# Substitutions in a minibinder against Dnd system-associated protein 4

The target is Dnd system-associated protein 4 from Alienimonas californiensis.

Target sequence: MKDRVGIPEGYSDLMERLRRDDREGVFDTNQKTLMFAAAVGWATARDEVDLTEQVPSKTGDSIRLDIFRTADDLPFLDALAVDREDDLKVMSDERQPDRITLFEQYAAAGLAKMRHYCIEDNPDSLLDGLIRLMTDLDREAGGDLPGLDGVF

Starting binder sequence: RLRRRLLRVLAALLRYIKEAMSGKLIKSRAVRRFYRRMFRAFLRRLREDEDDDDDEEEDEEEEERKEKKLIRLLTRLLRFIVIFFIAFFIAERR

Predicted starting complex, target first:
């Protein structure tokens, strides 16, 4: 049974830089960083990006699933999985490895976007890079997500 | 059961939204008021959909339709949470 959430291959250094110590880091835990990344990946993957082509989690670095459970964040992983598969059976105990793998895939897609904005674009700060990323995502969503006034 | 677990997932997503609107994450009162209005419109639309559909649904596949409605609600809540994350970063930056 898979009971750890892996940090996507090649992103451990970015994750470390994004951590808040006593500097301009943004997130105080790897868990929050991965959840933010998964949200970014979910937002961008909704445009027909084939997640089966994303880098799966293949890292020696990982986070115990218990950390997500203690923070009451396992429902977020469930939500992503149900949304993707359109089938409640993905929430069964036997499917836990699949839910974790999907979360890792969304997180990898999000981390790739975060690396682009935070490192490759060479912003003044990591936070500035994330703000520009979120601003761009808001622009893409604003016309199609009319503030939820599309009247669910 | 899986349906009960889905309801717990939906409740957890609603808690994220409630915490965001409490003023702990979004400092601007105008932004919080806007999101409260959007969330109330969302809840009202949800109640209208249930009343209309349930009255007219007598098919043998009613349970599958109810399940699909809940999954659509989950997706809509995810969209709201993603937008909230965006608004949080923008508001905190300012």

All structures and binding outcomes described here are computed predictions, not measurements.

## The flanks of the interface

The predicted outcome of changing binder phenylalanine 42 to tyrosine is no real change in binding. Neither ring makes steady contact with the target from this position in helix 2, so the added hydroxyl has no evident partner. The starting design remains the current lead.

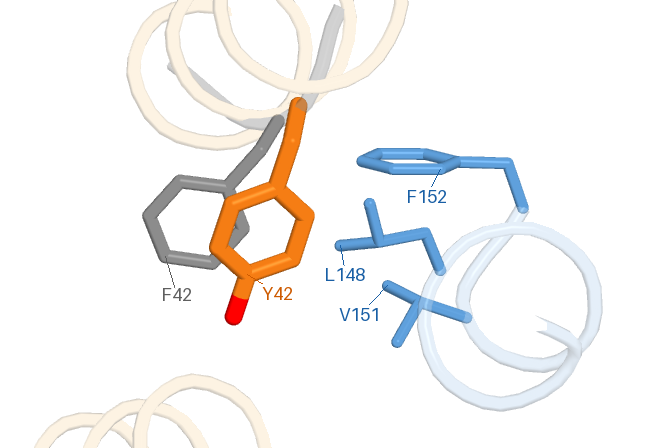
Phenylalanine 42 to tyrosine near target Leu148, Val151 and Phe152, with the old side chain gray, the new one orange and target residues blue. These views use one predicted model apiece and draw its polar contacts as dashes; only those that persist from model to model count as bonds in the text.

Changing tyrosine 16 to histidine and isoleucine 83 to methionine leaves a weaker binder in the prediction. In helix 1, Tyr16 hydrogen-bonds to target Asp73, whereas His16 bonds to the backbone of target Asp72. In helix 3, Met83 keeps the contact with target Leu145 and adds Asp138. The pose shifts, separating binder Leu13 from target Ala79, and the cost cannot be assigned to either substitution.

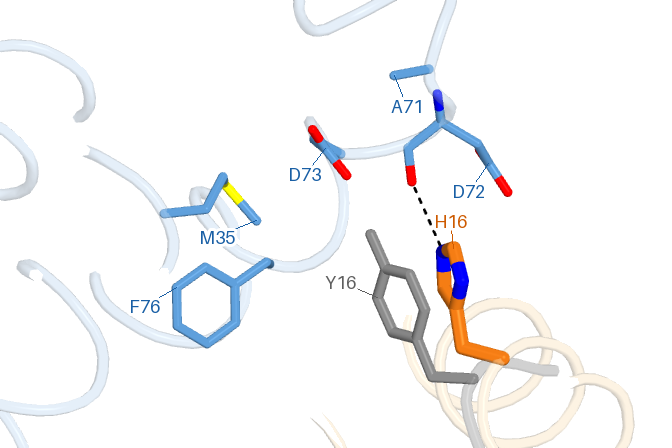
Tyrosine 16 to histidine, with target Asp72, Asp73 and Phe76.

In our computational screen, arginine 79 to isoleucine with phenylalanine 80 to tryptophan is predicted to weaken binding. In helix 3, Ile79 removes a positive charge near target Arg46 and trades target Leu145 for Phe76 and Leu80. Trp80 moves from target Leu148 to Trp42, Ala141 and Leu145. These contacts belong to a different pose, suggesting that the pair disturbs the original fit.

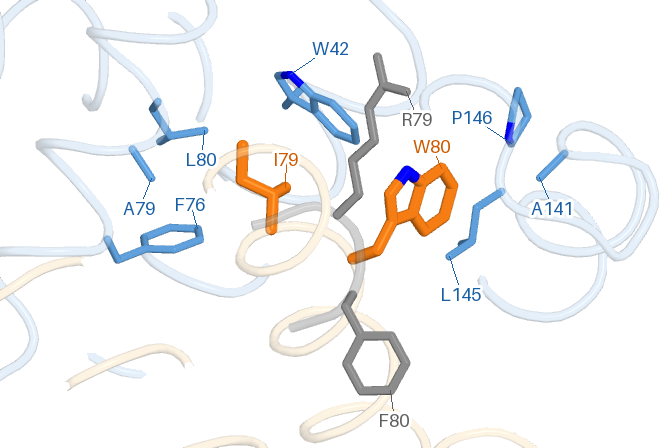
Arginine 79 to isoleucine and phenylalanine 80 to tryptophan near target Trp42, Phe76 and Leu145, with the old binder laid onto the new pose.

For the leucine 25 to histidine variant, we would expect stronger binding than the current lead's. Neither side chain at this loop position steadily touches the target. The pose shifts, but the contacts do not explain the gain. This candidate becomes the current lead.

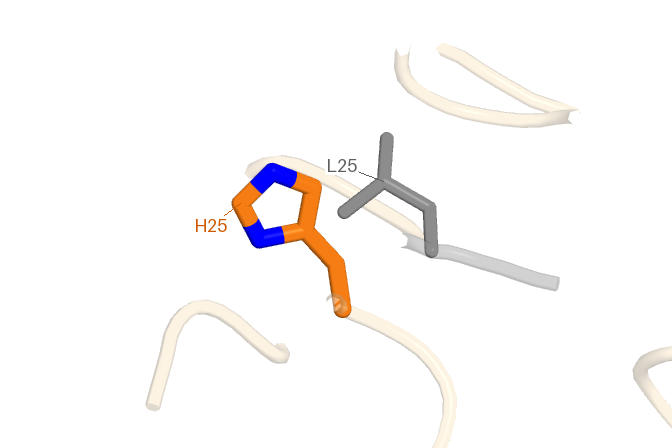
Leucine 25 to histidine, with no target residue close enough to draw.

If tyrosine 16 is changed to glutamine, predicted affinity decreases. Like histidine earlier, Gln16 exchanges the hydrogen bond to target Asp73 for one to the Asp72 backbone. The pose shifts, and binder Leu13 and Leu74 lose target Ala79 and Asp83, respectively. Tyrosine may help seat helix 1 in this version of the binder, and it is retained.

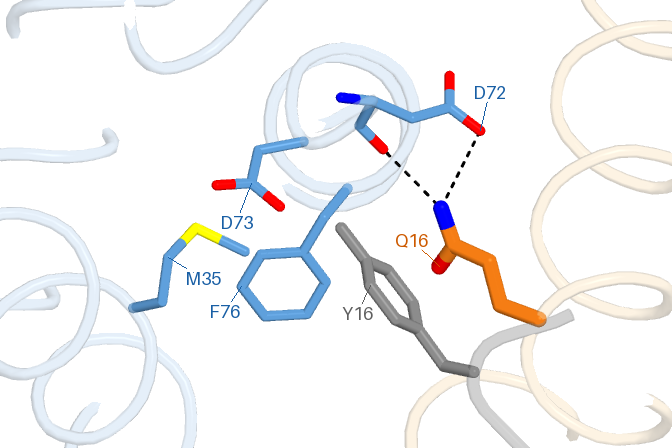
Tyrosine 16 to glutamine, with target Asp72, Asp73 and Phe76.

## Along binder helix 3

The modelled outcome of glutamate 67 to aspartate with isoleucine 81 to tyrosine is a gain in binding. Asp67 rests against target Leu88, as the glutamate does. Ile81 has no steady partner, but Tyr81 reaches target Phe76. This aromatic pairing is a plausible source of the gain, although it is not tested alone. The pose also shifts, bringing binder Leu6 onto target Met91 and moving binder Tyr16 from target Asp73 to the Asp72 backbone, so the Asp73 bond appears dispensable. Both substitutions enter the current lead.

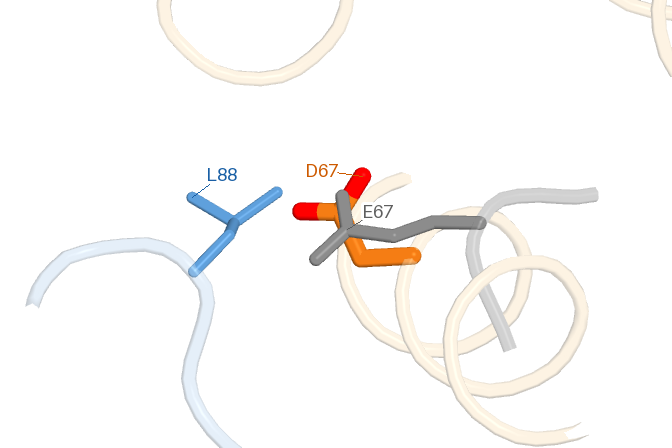
Glutamate 67 to aspartate, with target Leu88.

Arginine 93 to glutamine leaves an equally good binder in the model. At the end of helix 3, Arg93 hydrogen-bonds to the backbone of target Val26 and lies against Leu127. Gln93 touches both and bonds to target Arg20 instead. One polar interaction seems to replace another, and the current lead stands.

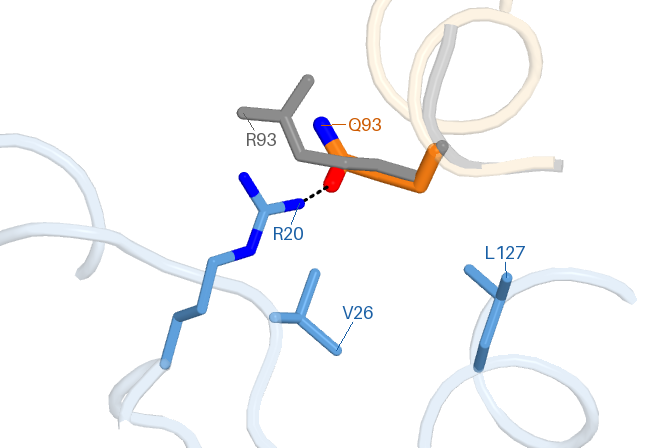
Arginine 93 to glutamine, with target Arg20, Val26 and Leu127.

Methionine 38 to glutamate with arginine 94 to leucine is predicted to leave binding about the same. Position 38, in helix 2, has no steady target contact in either form. The terminal Arg94 lies against target Ile131, whereas Leu94 only grazes Ile131 and Leu127, perhaps too lightly for its hydrophobicity to help. Neither substitution is kept.

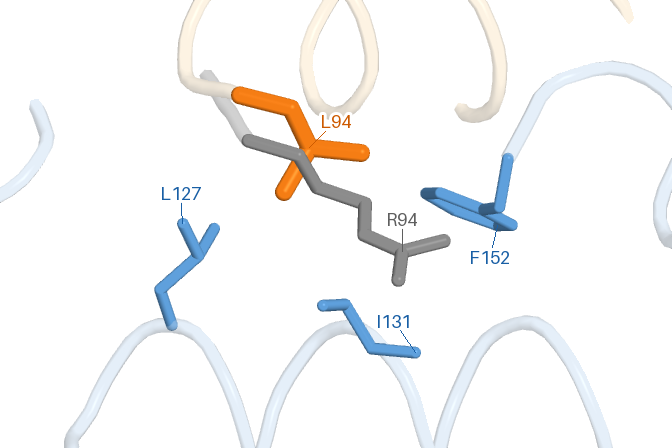
Arginine 94 to leucine, with target Leu127 and Ile131.

## Around target Trp42 and Asp83

For the arginine 79 to isoleucine variant, now tested alone, we would expect much weaker binding than the current lead's. Ile79 preserves the contact with target Trp42 and adds Leu145, but binder Leu13, Ile26 and Val31 lose target Ala79, Val151 and Pro146, respectively. A rigid, branched hydrophobic side chain may fit here less well than a flexible polar one.

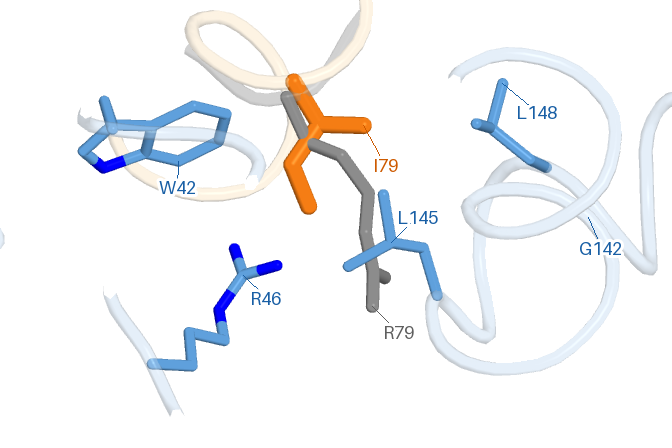
Arginine 79 to isoleucine, with target Trp42, Arg46 and Leu145.

With arginine 79 changed to glutamine, affinity is expected to stay put. Gln79 lies against target Trp42 just as arginine does. The positive charge therefore seems unnecessary, and the contrast with isoleucine points to a flexible stem with a polar tip. The current lead keeps Arg79.

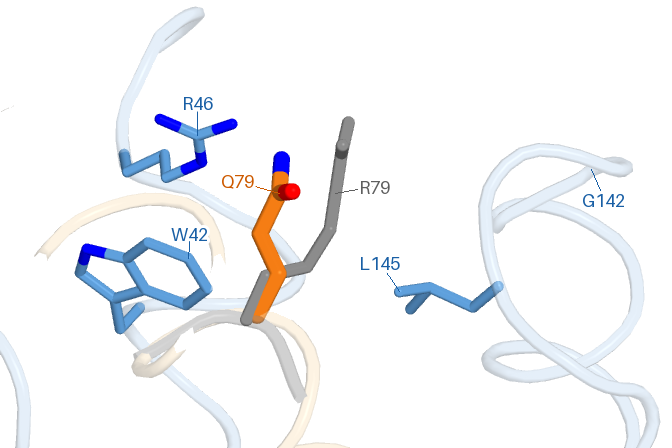
Arginine 79 to glutamine, with target Trp42, Arg46 and Leu145.

The computed outcome of threonine 75 to glutamine is little change in binding. Thr75, in helix 3, hydrogen-bonds to target Asp83. The longer Gln75 rests on Asp83 and bonds to target Asp86, while binder Lys68 stops packing against Asp86. These acidic residues appear to accept either hydrogen-bond donor, and threonine stays.

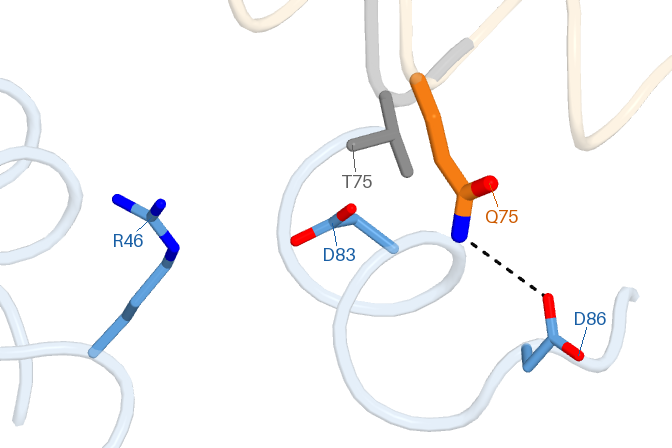
Threonine 75 to glutamine, with target Asp83 and Asp86.

## Around target Phe27 and Phe36

Tyrosine 16 to glutamine with phenylalanine 89 to tyrosine yields a binder predicted to match the current lead. Gln16 keeps the backbone hydrogen bond to target Asp72 and adds one to its side chain. In helix 3, Tyr89 preserves the contacts with target Phe27 and Phe36 and bonds to the backbone of Val26, a residue that Phe89 only packs against. The earlier cost of Gln16 is not apparent, perhaps because the Asp73 bond is already gone or because Tyr89 compensates. The pair is not adopted.

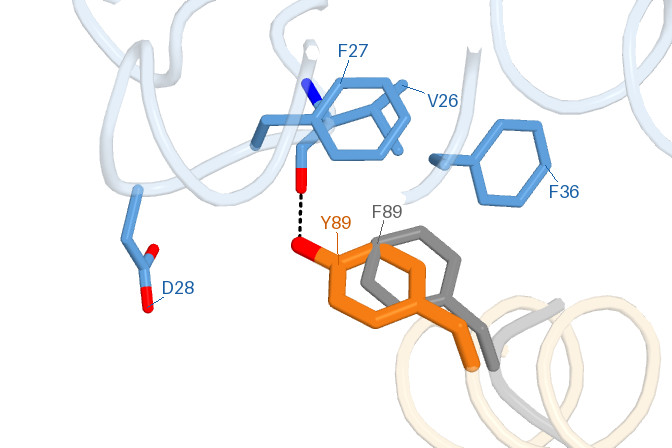
Phenylalanine 89 to tyrosine, with target Val26, Phe27 and Phe36.

In our screen, phenylalanine 89 to leucine is predicted to weaken binding. Leu89 still meets target Phe27 and Phe36 but no longer Val26. Nearby, binder Val82, Phe85 and Ile86 lose target Phe76, Ala39 and Val40, respectively. A large, flat ring probably fills this aromatic patch better and supports the neighboring helical turns.

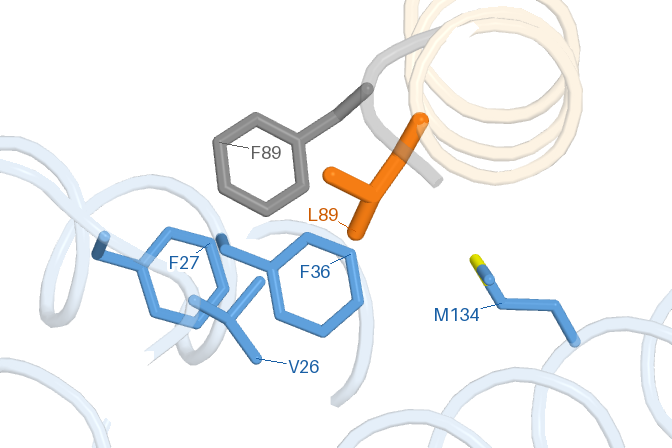
Phenylalanine 89 to leucine, with target Val26, Phe27 and Phe36.

For the variant combining phenylalanine 89 to histidine with arginine 94 to lysine, we would expect binding below the current lead's. His89 keeps target Phe27 and Phe36 but loses Val26, and Lys94 only brushes target Ile131. A smaller, more polar ring may suit this hydrophobic patch poorly, though the lysine could share responsibility.

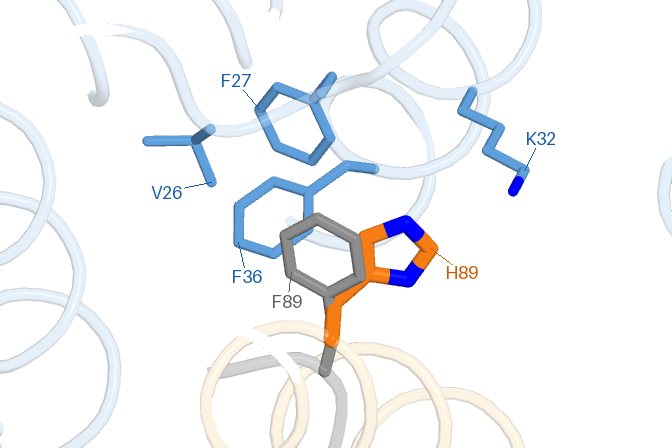
Phenylalanine 89 to histidine, with target Val26, Phe27 and Phe36.

## Across the binder's helices

If valine 31 is changed to lysine and aspartate 49 to leucine, predicted affinity increases. Both positions lie in helix 2. Lys31 gives up the valine's contact with target Pro146, and position 49 has no steady partner before or after. Binder Phe85 gains target Met35, but other interactions disappear, including the salt bridge from binder Arg5 to target Asp93. The contacts offer no clear explanation for the gain. Both substitutions are carried into the current lead.

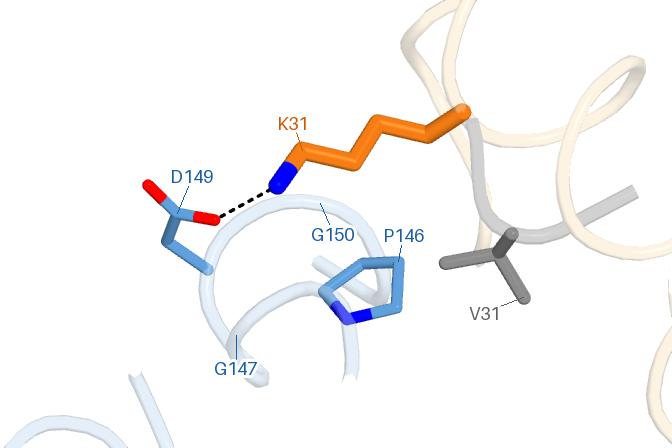
Valine 31 to lysine near target Pro146, Gly147 and Asp149, with the old binder laid onto the new pose.

The predicted outcome of leucine 6 to valine is essentially unchanged binding. In helix 1, the shorter Val6 retains target Leu88 but not Met91, while binder Arg5 switches its salt bridge from target Asp78 to Asp93. This end of the helix seems able to adjust to a smaller hydrophobic residue. Leu6 is kept.

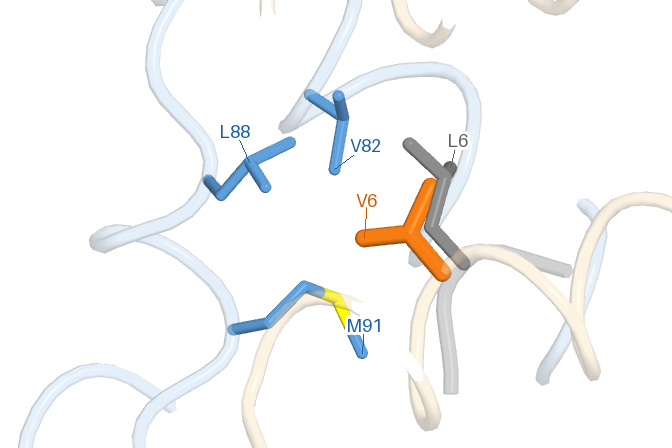
Leucine 6 to valine, with target Val82, Leu88 and Met91.

Arginine 5 to leucine with leucine 78 to phenylalanine leaves a far weaker binder in the prediction, and the model cannot place it reliably on the target. In the current lead, Arg5 forms a salt bridge with target Asp78 and a hydrogen bond to the Met91 backbone, neither of which a leucine side chain can make. Leu78, in helix 3, nestles among target Trp42, Phe76, Ala79, Leu80 and Asp83, where a ring may be too bulky. Either substitution, or both, could be responsible.

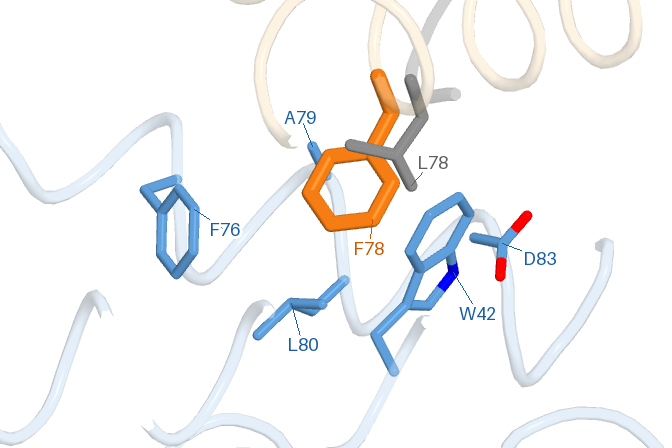
Leucine 78 to phenylalanine, with target Trp42, Phe76, Ala79, Leu80 and Asp83.

On its own, phenylalanine 89 to tyrosine is predicted to leave binding unchanged. Tyr89 holds target Phe27 and Phe36 but loses Val26, as leucine and histidine do. Ring size and shape therefore seem to matter more than the Val26 contact. The current lead keeps phenylalanine.

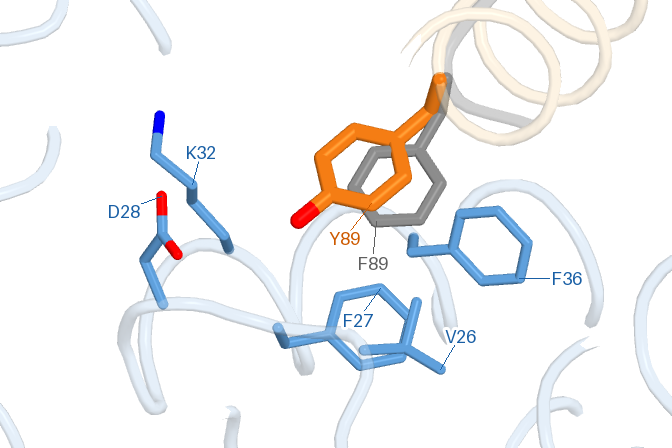
Phenylalanine 89 to tyrosine, with target Val26, Phe27 and Phe36.

## The resulting interface

The best design carries leucine 25 to histidine, valine 31 to lysine, aspartate 49 to leucine, glutamate 67 to aspartate and isoleucine 81 to tyrosine. It is predicted to bind far better than the starting design, with a confidently modelled interface.

Final binder sequence: RLRRRLLRVLAALLRYIKEAMSGKHIKSRAKRRFYRRMFRAFLRRLRELEDDDDDEEEDEEEEERKDKKLIRLLTRLLRFYVIFFIAFFIAERR

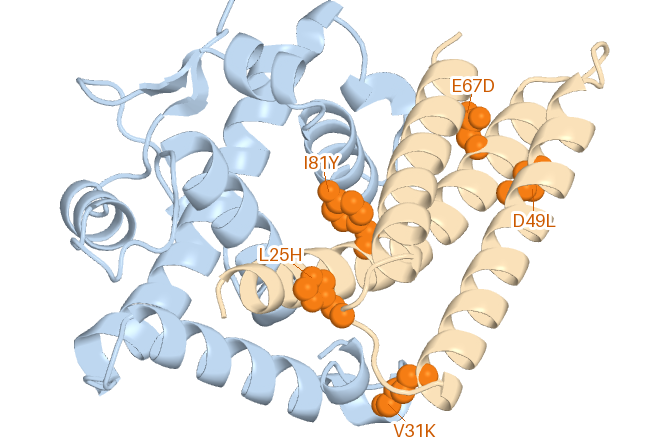
The final complex, with the target pale blue, the binder pale orange and side chains that differ from the start as orange spheres.

The predictions favor a long hydrophobic face on binder helix 3. Ile71, Leu74 and Leu78 cover the target from Leu88 to Trp42, Tyr81 meets target Phe76, and Phe85, Ile86 and Ile90 gather around target Phe36. Many of these positions are not varied, so their importance is inferred from structure. Position 89 favors phenylalanine or tyrosine against target Phe27 and Phe36, and position 79 favors arginine or glutamine beside target Trp42.

Binder helix 1 supplies a second strip, with Leu2 and either leucine or valine at position 6 against target Leu88, and Val9 against target Pro75 and Ala79. The target's acidic residues are met by positive or polar side chains: binder Arg5 at Asp78, Lys68 at Asp86, and threonine or glutamine at position 75 beside Asp83. Substitutions without steady target contact, as at binder positions 25, 31 and 49, can also accompany predicted gains.

The predictions argue against isoleucine at binder position 79, leucine and possibly histidine at 89, and the combination of Leu5 with Phe78. Replacing Tyr16 calls for caution while it bonds to target Asp73.